The target is 2'-5' RNA ligase: MGRAARRVFIGIPAGKELREQVLEFRKRHDWLRVGWIRPENLHLTVIPPWLIENPESVCTALGDAAHHFSAADVEFTTVSTGPDAAKPRLIWATGKTTPFFSILRDALYARIPLERTDERSFLLHLTIARVMPDEQDAIARMKLRVPVVWSPCLRTISLYESILNPNGAEYRVLYEVPFAMNKQQ

The starting design is a 68-residue minibinder: MTVQQFKEYFLQKMGGDYDFEELAEAAEEFLEKRKREGKKDPETQEEMDKIISDFLDFYDEWLKRKNQ

In silico complex, binder last:
């Protein structure tokens, strides 16, 4: 009889400009046999997936935390394979992280009903494709590493629900909050 | 390294496409096997990334054993 647990995560959606840059990259590399992430699903993961019965409590925590942060600029410099380049599972964009992410994660973990267990530093990454199992060796041999100049402004943060289907995950935005306005009004 | 620590790191990298609760039993066996073999806990992100790859190979084999 218990309430079904829902799989949620906290992420920053890719805005229009970043999605267009990823689509341009995809067009130039359409010869890659990979599972490209749909533009509406492109995001940076801030808090990884966990199970919760009532996600409404997370919506309040997200709104409260977001008020303390302004929109942030980030820079992606490289598209490559990961996490393990010898056995690639993902194609992703990476760049140099900033203190924004560690401070944001700390603020969120202080407010959500989730015990943080991984203290490792944040990796700035945007997954843009999944590597198909039968293409893993071919992709690894390419040693894919493409310089890019993607400089998006991160303006909102979202609570996502992940619904696992046979053909992949469906992501729903349960709640989206803008970061605070940087104003003197 | 605990199953919960591995889960959090795994999902941070691999994303919401994975139902780690389905993987949890295999993950527990995998991490116990590493302990028995004397493998040390990872100290860098690169070392942890290789463990993700090893786990996914282990999981494929683990599923075959469960289905026999």
């Amino acid at each position: 009889m218990g309430r079904a647990a829902r799989r949620v995560f906290i992420g920053i959606p890719a805005g229009k400009e970043l999605r267009e840059q990823v689509l341009e990259f995809r067009k130039r590399h359409d010869w890659l046999r990979v599972g490209w992430i749909r533009p509406e699903n492109l995001h940076l993961t801030v808090i990884p997936p966990w199970l919760i019965e009532n996600p409404e409590s997370v919506c309040t925590a997200l709104g409260d935390a977001a008020h303390h942060f302004s929109a942030a600029d980030v820079e992606f410099t490289t598209v490559s394979t990961g996490p393990d380049a010898a056995k690639p599972r993902l194609i992703w964009a990476t760049g140099k992280t900033t203190p924004f992410f560690s401070i944001l994660r700390d603020a969120l973990y202080a407010r959500i009903p989730l015990e943080r267990t991984d203290e490792r530093s944040f990796l700035l990454h945007l997954t843009i494709a999944r590597v198909m199992p039968d293409e893993q060796d071919a992709i690894a041999r390419m040693k894919l590493r493409v310089p890019v100049v993607w400089s998006p402004c991160l303006r909102t943060i979202s609570l996502y629900e992940s619904i696992l289907n046979p053909n992949g995950a469906e992501y729903r935005v349960l709640y989206e909050v803008p970061f605070a306005m940087n104003k003197q009004q | 390294m605990t199953v919960q620590q591995f889960k959090e790191y795994f999902l941070q990298k691999m994303g919401g496409d994975y139902d780690f609760e389905e993987l949890a039993e295999a993950a527990e066996e995998f991490l116990e096997k590493r302990k028995r073999e004397g493998k040390k806990d990872p100290e860098t992100q690169e070392e942890m990334d290789k463990i993700i790859s090893d786990f996914l190979d282990f999981y494929d084999e683990w599923l075959k054993r469960k289905n026999q």

All structures and binding changes here are computed predictions, and none has been confirmed by measurement.

## Proline at position 53

Is S53P worth making in the binder? Probably not; predicted binding falls far below that of the starting design, our initial parent. In helix 3, S53 hydrogen-bonds to target D84 and rests against D84 and K87. Proline removes the hydroxyl and tends to disrupt helices, which may explain why no reliable complex emerges.

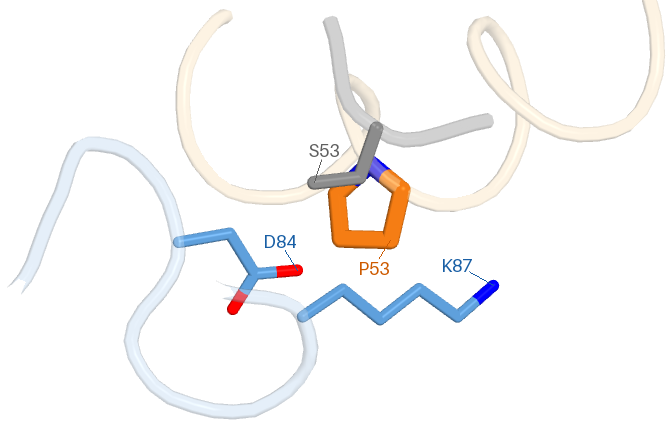
S53P laid onto the parent's pose, with the old side chain gray, the new one orange, and target D84 and K87 blue. Throughout, dashed lines are the polar contacts of just the one model drawn; the discussion ignores those that don't recur across predictions.

## Glutamate at position 18

What does Y18E do to affinity? It reduces it sharply, by prediction. The binder's loop residue Y18 only grazes target R7 and L164, yet the variant cannot be placed with confidence. Such light contacts don't explain so large a loss.

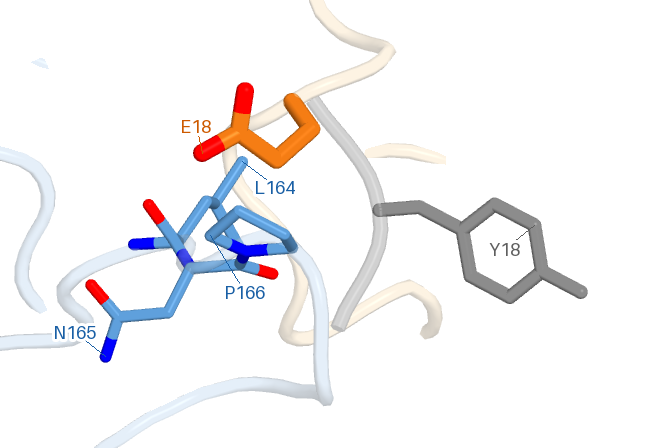
Y18E laid onto the parent's pose, near target L164, N165 and P166.

## Glutamate at position 9

Is Y9E a stronger or weaker binder than the parent? Stronger, as modelled. In helix 1, Y9 lies against target D118 and R120. Glutamate stays against R120 and adds a salt bridge to it. That charge pairing seems to outweigh the hydrogen bonds lost from binder E8 to the target's D118 backbone and from binder Q12 to target R105. This variant becomes the parent.

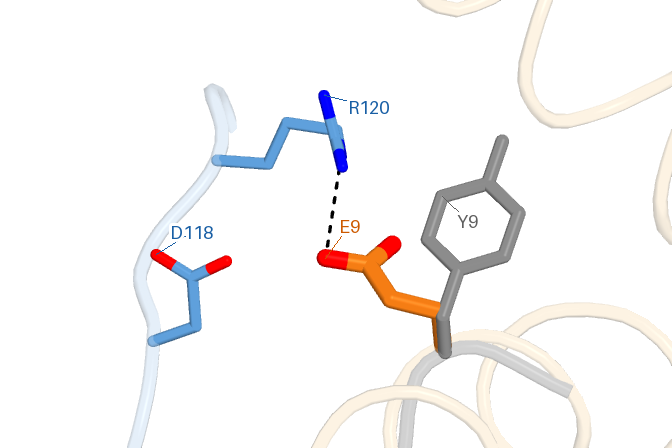
Y9E beside target D118 and R120.

## Histidine at position 53

Would S53H be worthwhile? Probably not; binding is expected to drop steeply. The parent's serine hydrogen-bonds to target D84, whereas the variant has no dependable bound arrangement. Since proline also fares badly, this spot may need a small polar residue that the helix can accommodate.

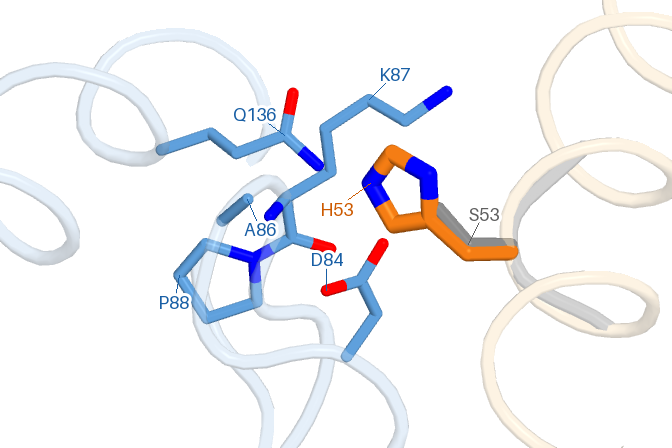
S53H laid onto the parent's pose, near target D84, A86, K87 and P88.

## Positions 48 and 57

How does M48W/D57Q affect affinity? It greatly lowers predicted affinity and leaves the binding mode uncertain. In helix 3, M48 has no lasting target contact, while D57 forms salt bridges with target K87 and R89. Neutral glutamine gives up that charge pairing, but bulky tryptophan could also disturb the binder.

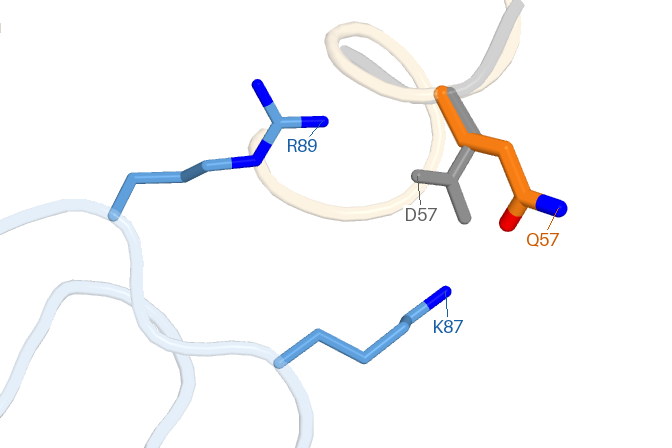
D57Q laid onto the parent's pose, beside target K87 and R89.

## Proline at position 52

Does I52P bind more or less tightly than the parent? Far less, the prediction says, with no convincing placement on the target. I52 makes a nonpolar contact with target P83. Proline lacks the backbone NH that a helix uses for hydrogen bonding, so it probably distorts helix 3 as well.

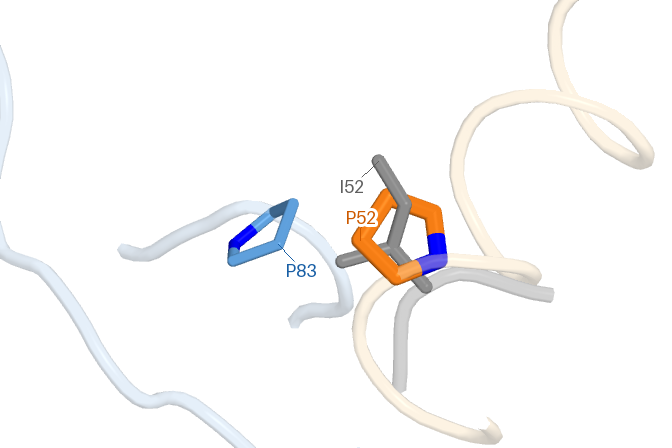
I52P laid onto the parent's pose, beside target P83.

## Tryptophan at position 12

Is Q12W worth a try? Probably not; a large loss of binding is predicted. From helix 1, Q12 hydrogen-bonds to the backbone of target T45, and its own backbone bonds to target H125. With tryptophan, the binder shifts and this residue meets target M132 instead. The ring is probably too bulky for glutamine's polar niche.

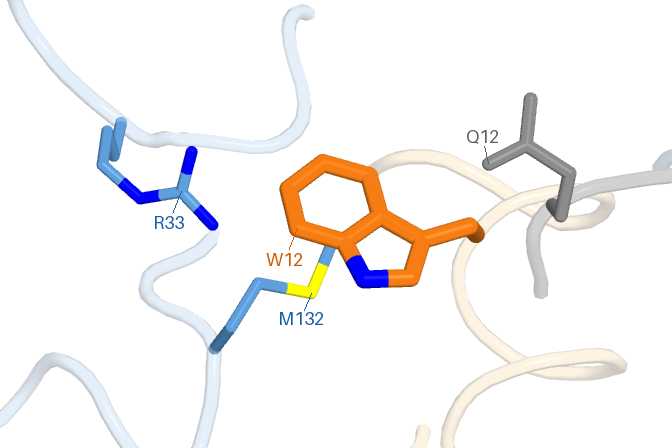
Q12W with the parent laid onto the new pose, near target R33 and M132.

## Positions 12 and 50

What happens to affinity with Q12S/K50E? Computed affinity falls a long way. Serine loses Q12's bonds to target T45 and H125, and glutamate loses the faint contact that K50, in helix 3, has with target D84. The binder moves, shedding packing against target R120, L123 and A169. Serine may be too short to replace glutamine, though K50E could contribute.

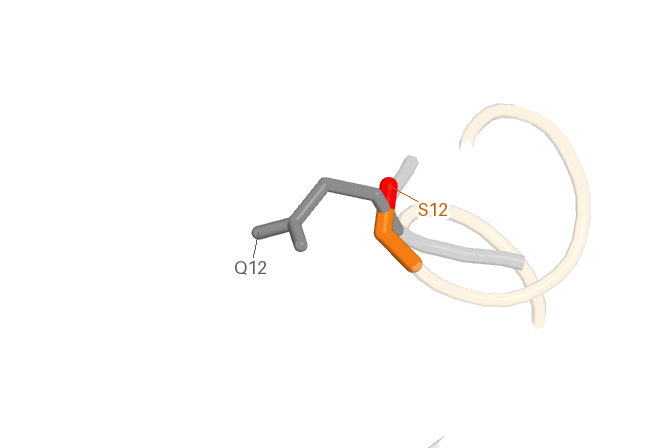
Q12S with the parent laid onto the new pose and no target residue close enough to draw.

## Positions 5 and 13

Is Q5N/K13F stronger or weaker than the parent? Weaker, by prediction. In helix 1, asparagine still touches target T117 but loses Q5's hydrogen bond to its backbone. Phenylalanine keeps K13's contacts with target W92 and L123 and adds H125. Elsewhere, binder D17 gains a hydrogen bond to target Y171, while binder Q12 loses packing against target T45. These mixed changes single out neither replacement.

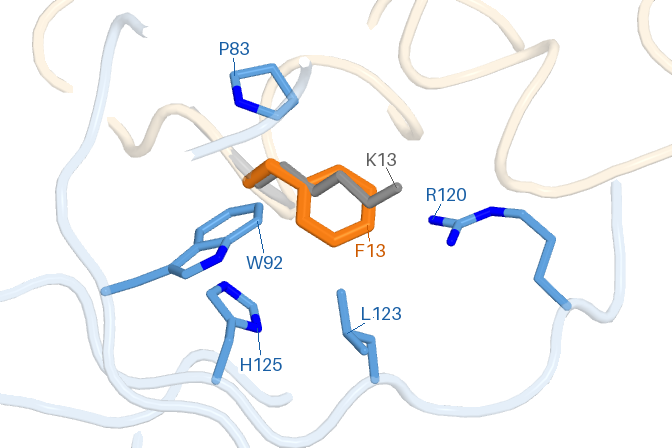
K13F among target P83, W92, L123 and H125.

## Glutamate at position 5

Is Q5E worth adopting? Not for binding; little change is expected, and the parent stays. Glutamate remains against target T117 without glutamine's hydrogen bond to its backbone. That bond therefore looks dispensable, and its loss alone is unlikely to explain Q5N/K13F.

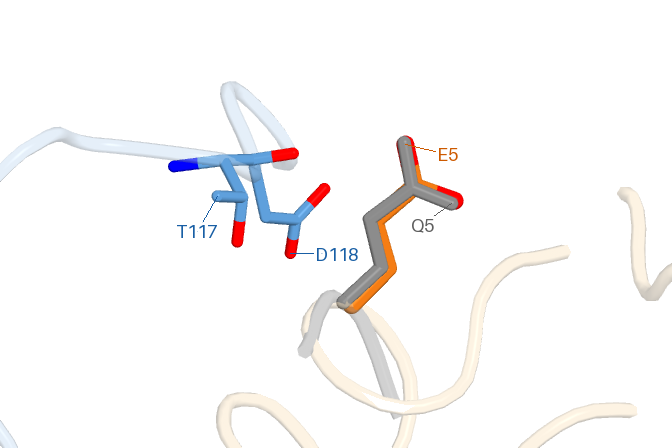
Q5E beside target T117 and D118.

## Glutamate at position 57

What does D57E do to affinity? It cuts predicted affinity severely, and no trustworthy complex results. Glutamate keeps the charge that D57 pairs with target K87 and R89, but it is one carbon longer. Those salt bridges may depend on aspartate's exact reach.

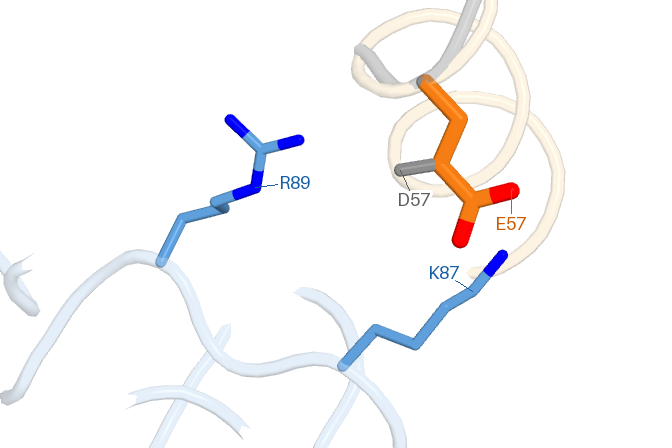
D57E laid onto the parent's pose, beside target K87 and R89.

## Positions 50 and 56

Does K50D/L56Y strengthen or weaken binding? It weakens modelled binding greatly, leaving the new contacts uncertain. In helix 3, K50 only brushes target D84, while L56 leans on target R89. Aspartate might repel D84, or tyrosine might crowd R89; this variant cannot separate the two.

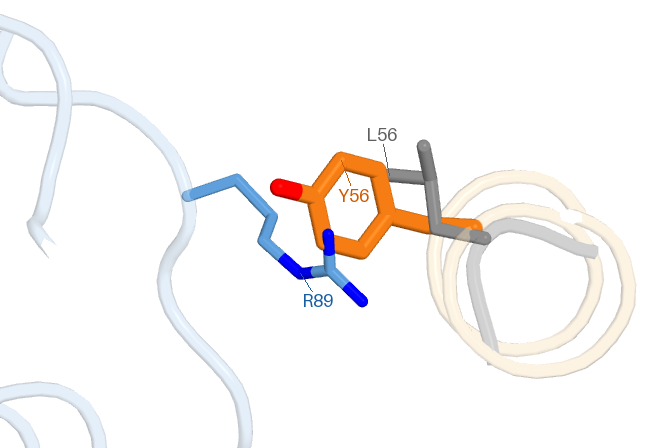
L56Y laid onto the parent's pose, beside target R89.

## Positions 8 and 49

Is E8N/D49L worth making? Probably, yes. A gain in binding is predicted. In helix 1, the parent's E8 only skims the target around P48 and E115 to D118, whereas asparagine settles against P48 and T117. In helix 3, leucine keeps D49's contact with target P83 and also reaches W92 and L123.

Leucine plausibly suits that nonpolar patch, and neutral asparagine may ease repulsion from target E115 and D118, but neither can be credited alone. Some packing is lost elsewhere, while binder Q5 and the backbone of binder P42 gain hydrogen bonds to target D118 and R120, respectively. Both replacements join Y9E in the new parent.

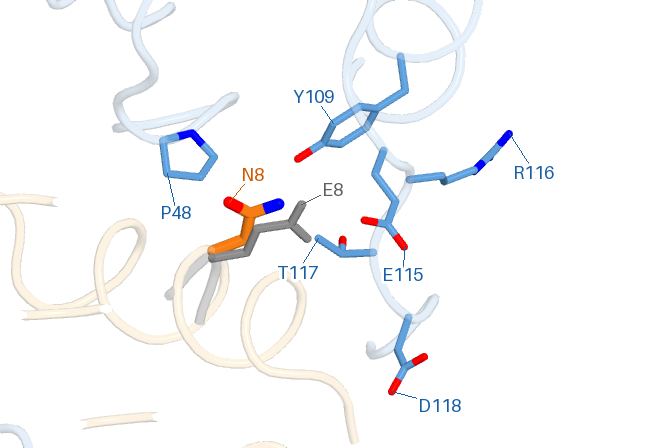
E8N among target P48, E115, T117 and D118.

## Positions 49 and 60

How does L49I/D60A change affinity? It reduces it, according to the prediction. Isoleucine touches target P83 and D84 but misses leucine's partners W92 and L123. Farther along helix 3, alanine removes D60's salt bridge with target R89. Either loss could account for the decline.

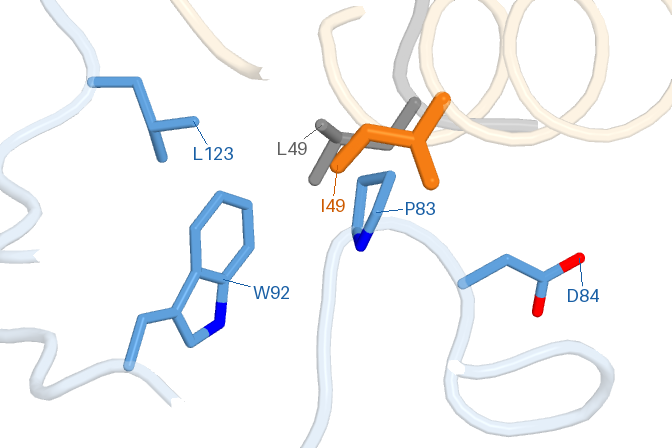
L49I among target P83, D84, W92 and L123.

## Positions 13 and 18

Is K13V/Y18F stronger or weaker than the parent? Neither; it is predicted to be about on par and is not carried forward. Valine keeps K13's contact with target W92, loses L123 and bonds to H125 through its backbone. Binder residue 18 keeps its backbone hydrogen bond to target R7, suggesting that tyrosine's hydroxyl is optional.

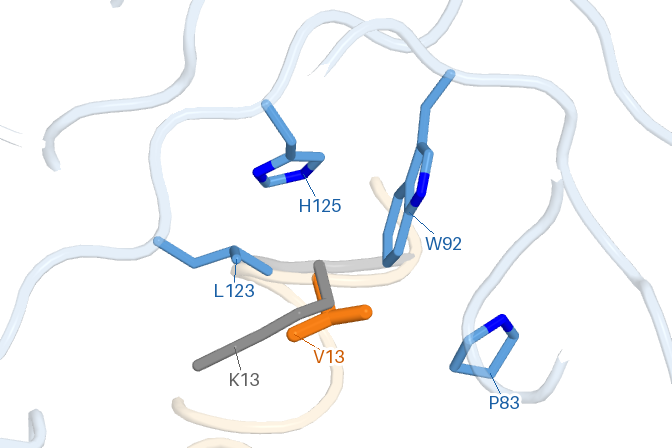
K13V among target P83, W92, L123 and H125.

## Leucine at position 20

Is there a case for F20L? Not for binding; essentially no change is expected, so the parent stays. From helix 2, both phenylalanine and leucine nestle against target R7, P49, W50 and L51. This mostly nonpolar surface apparently accepts a hydrophobic side chain with or without a ring.

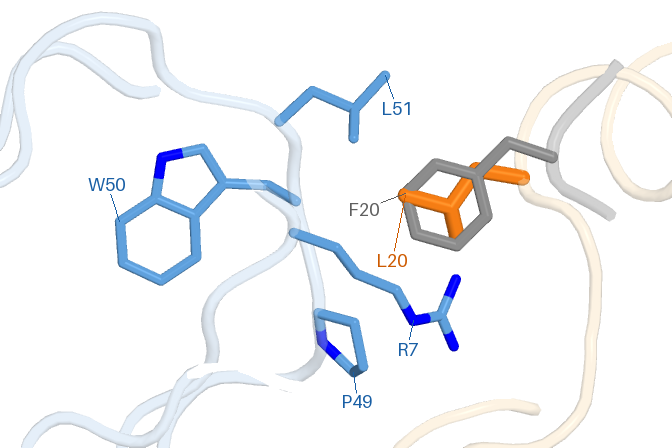
F20L beside target R7, P49, W50 and L51.

## Positions 15 and 42

What does G15Q/P42W do to affinity? Predicted affinity plunges, and the binder finds no clear seat. In the parent's loops, G15 lightly touches target R130 and the P42 backbone hydrogen-bonds to target R120. Glycine permits unusual turns and proline restrains the chain, so either replacement might reshape a loop.

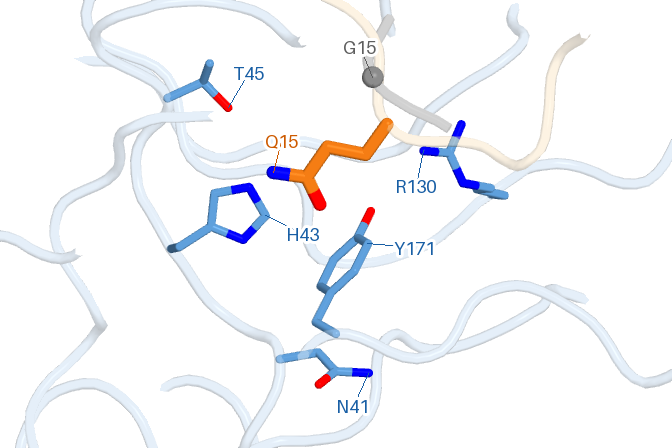
G15Q laid onto the parent's pose, near target H43, T45, R130 and Y171.

## Leucine at position 43

Is E43L a tighter or looser binder than the parent? Much looser, as computed. The loop residue E43 just reaches target R120, while leucine makes no persistent contact. The binder shifts, and its Q4, Q5 and K13 lose contacts with target E115, D118 and W92, respectively. Lost attraction to R120 may matter, but so faint a contact explains little.

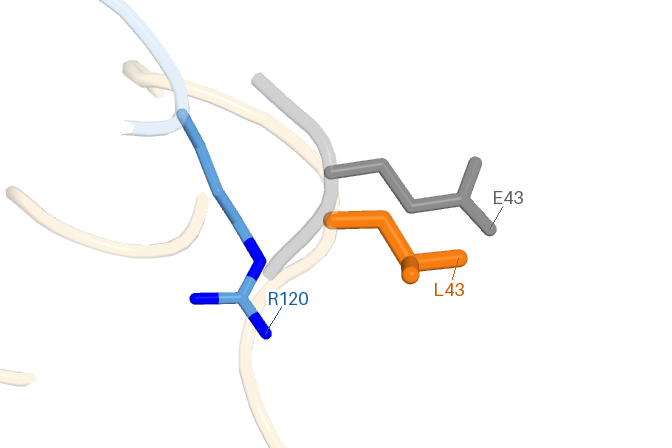
E43L near target R120.

## What the target wants

The best design overall is E8N/Y9E/D49L, predicted to bind far better than the start: MTVQQFKNEFLQKMGGDYDFEELAEAAEEFLEKRKREGKKDPETQEEMLKIISDFLDFYDEWLKRKNQ

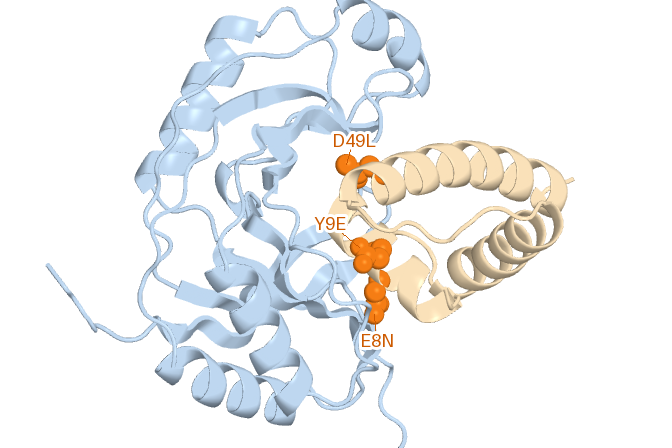
The final complex, with the target pale blue, the binder pale orange and the side chains changed by E8N/Y9E/D49L as orange spheres.

In binder helix 1, the predictions favor glutamate at position 9 to pair with target R120, and glutamine at 12 to reach the target's T45 backbone. They favor asparagine at 8 together with leucine at 49 in helix 3, where it covers target P83, W92 and L123. Helix 3 also does best with serine at 53 for target D84 and aspartate at 57 for target K87 and R89. Binder L56 and D60 both meet R89 and seem worth keeping, although neither is changed alone.

There is more latitude at binder position 5, which accepts glutamate, and at 20, which accepts either phenylalanine or leucine. K13V/Y18F is tolerated as a pair.

The predictions argue against proline at binder positions 52 or 53, bulky rings at 12 or 53, and even a slightly longer acid at 57. They also favor preserving the binder's loops, with an aromatic residue at 18, glutamate at 43 and the G15/P42 pair intact, however lightly some of these touch the target.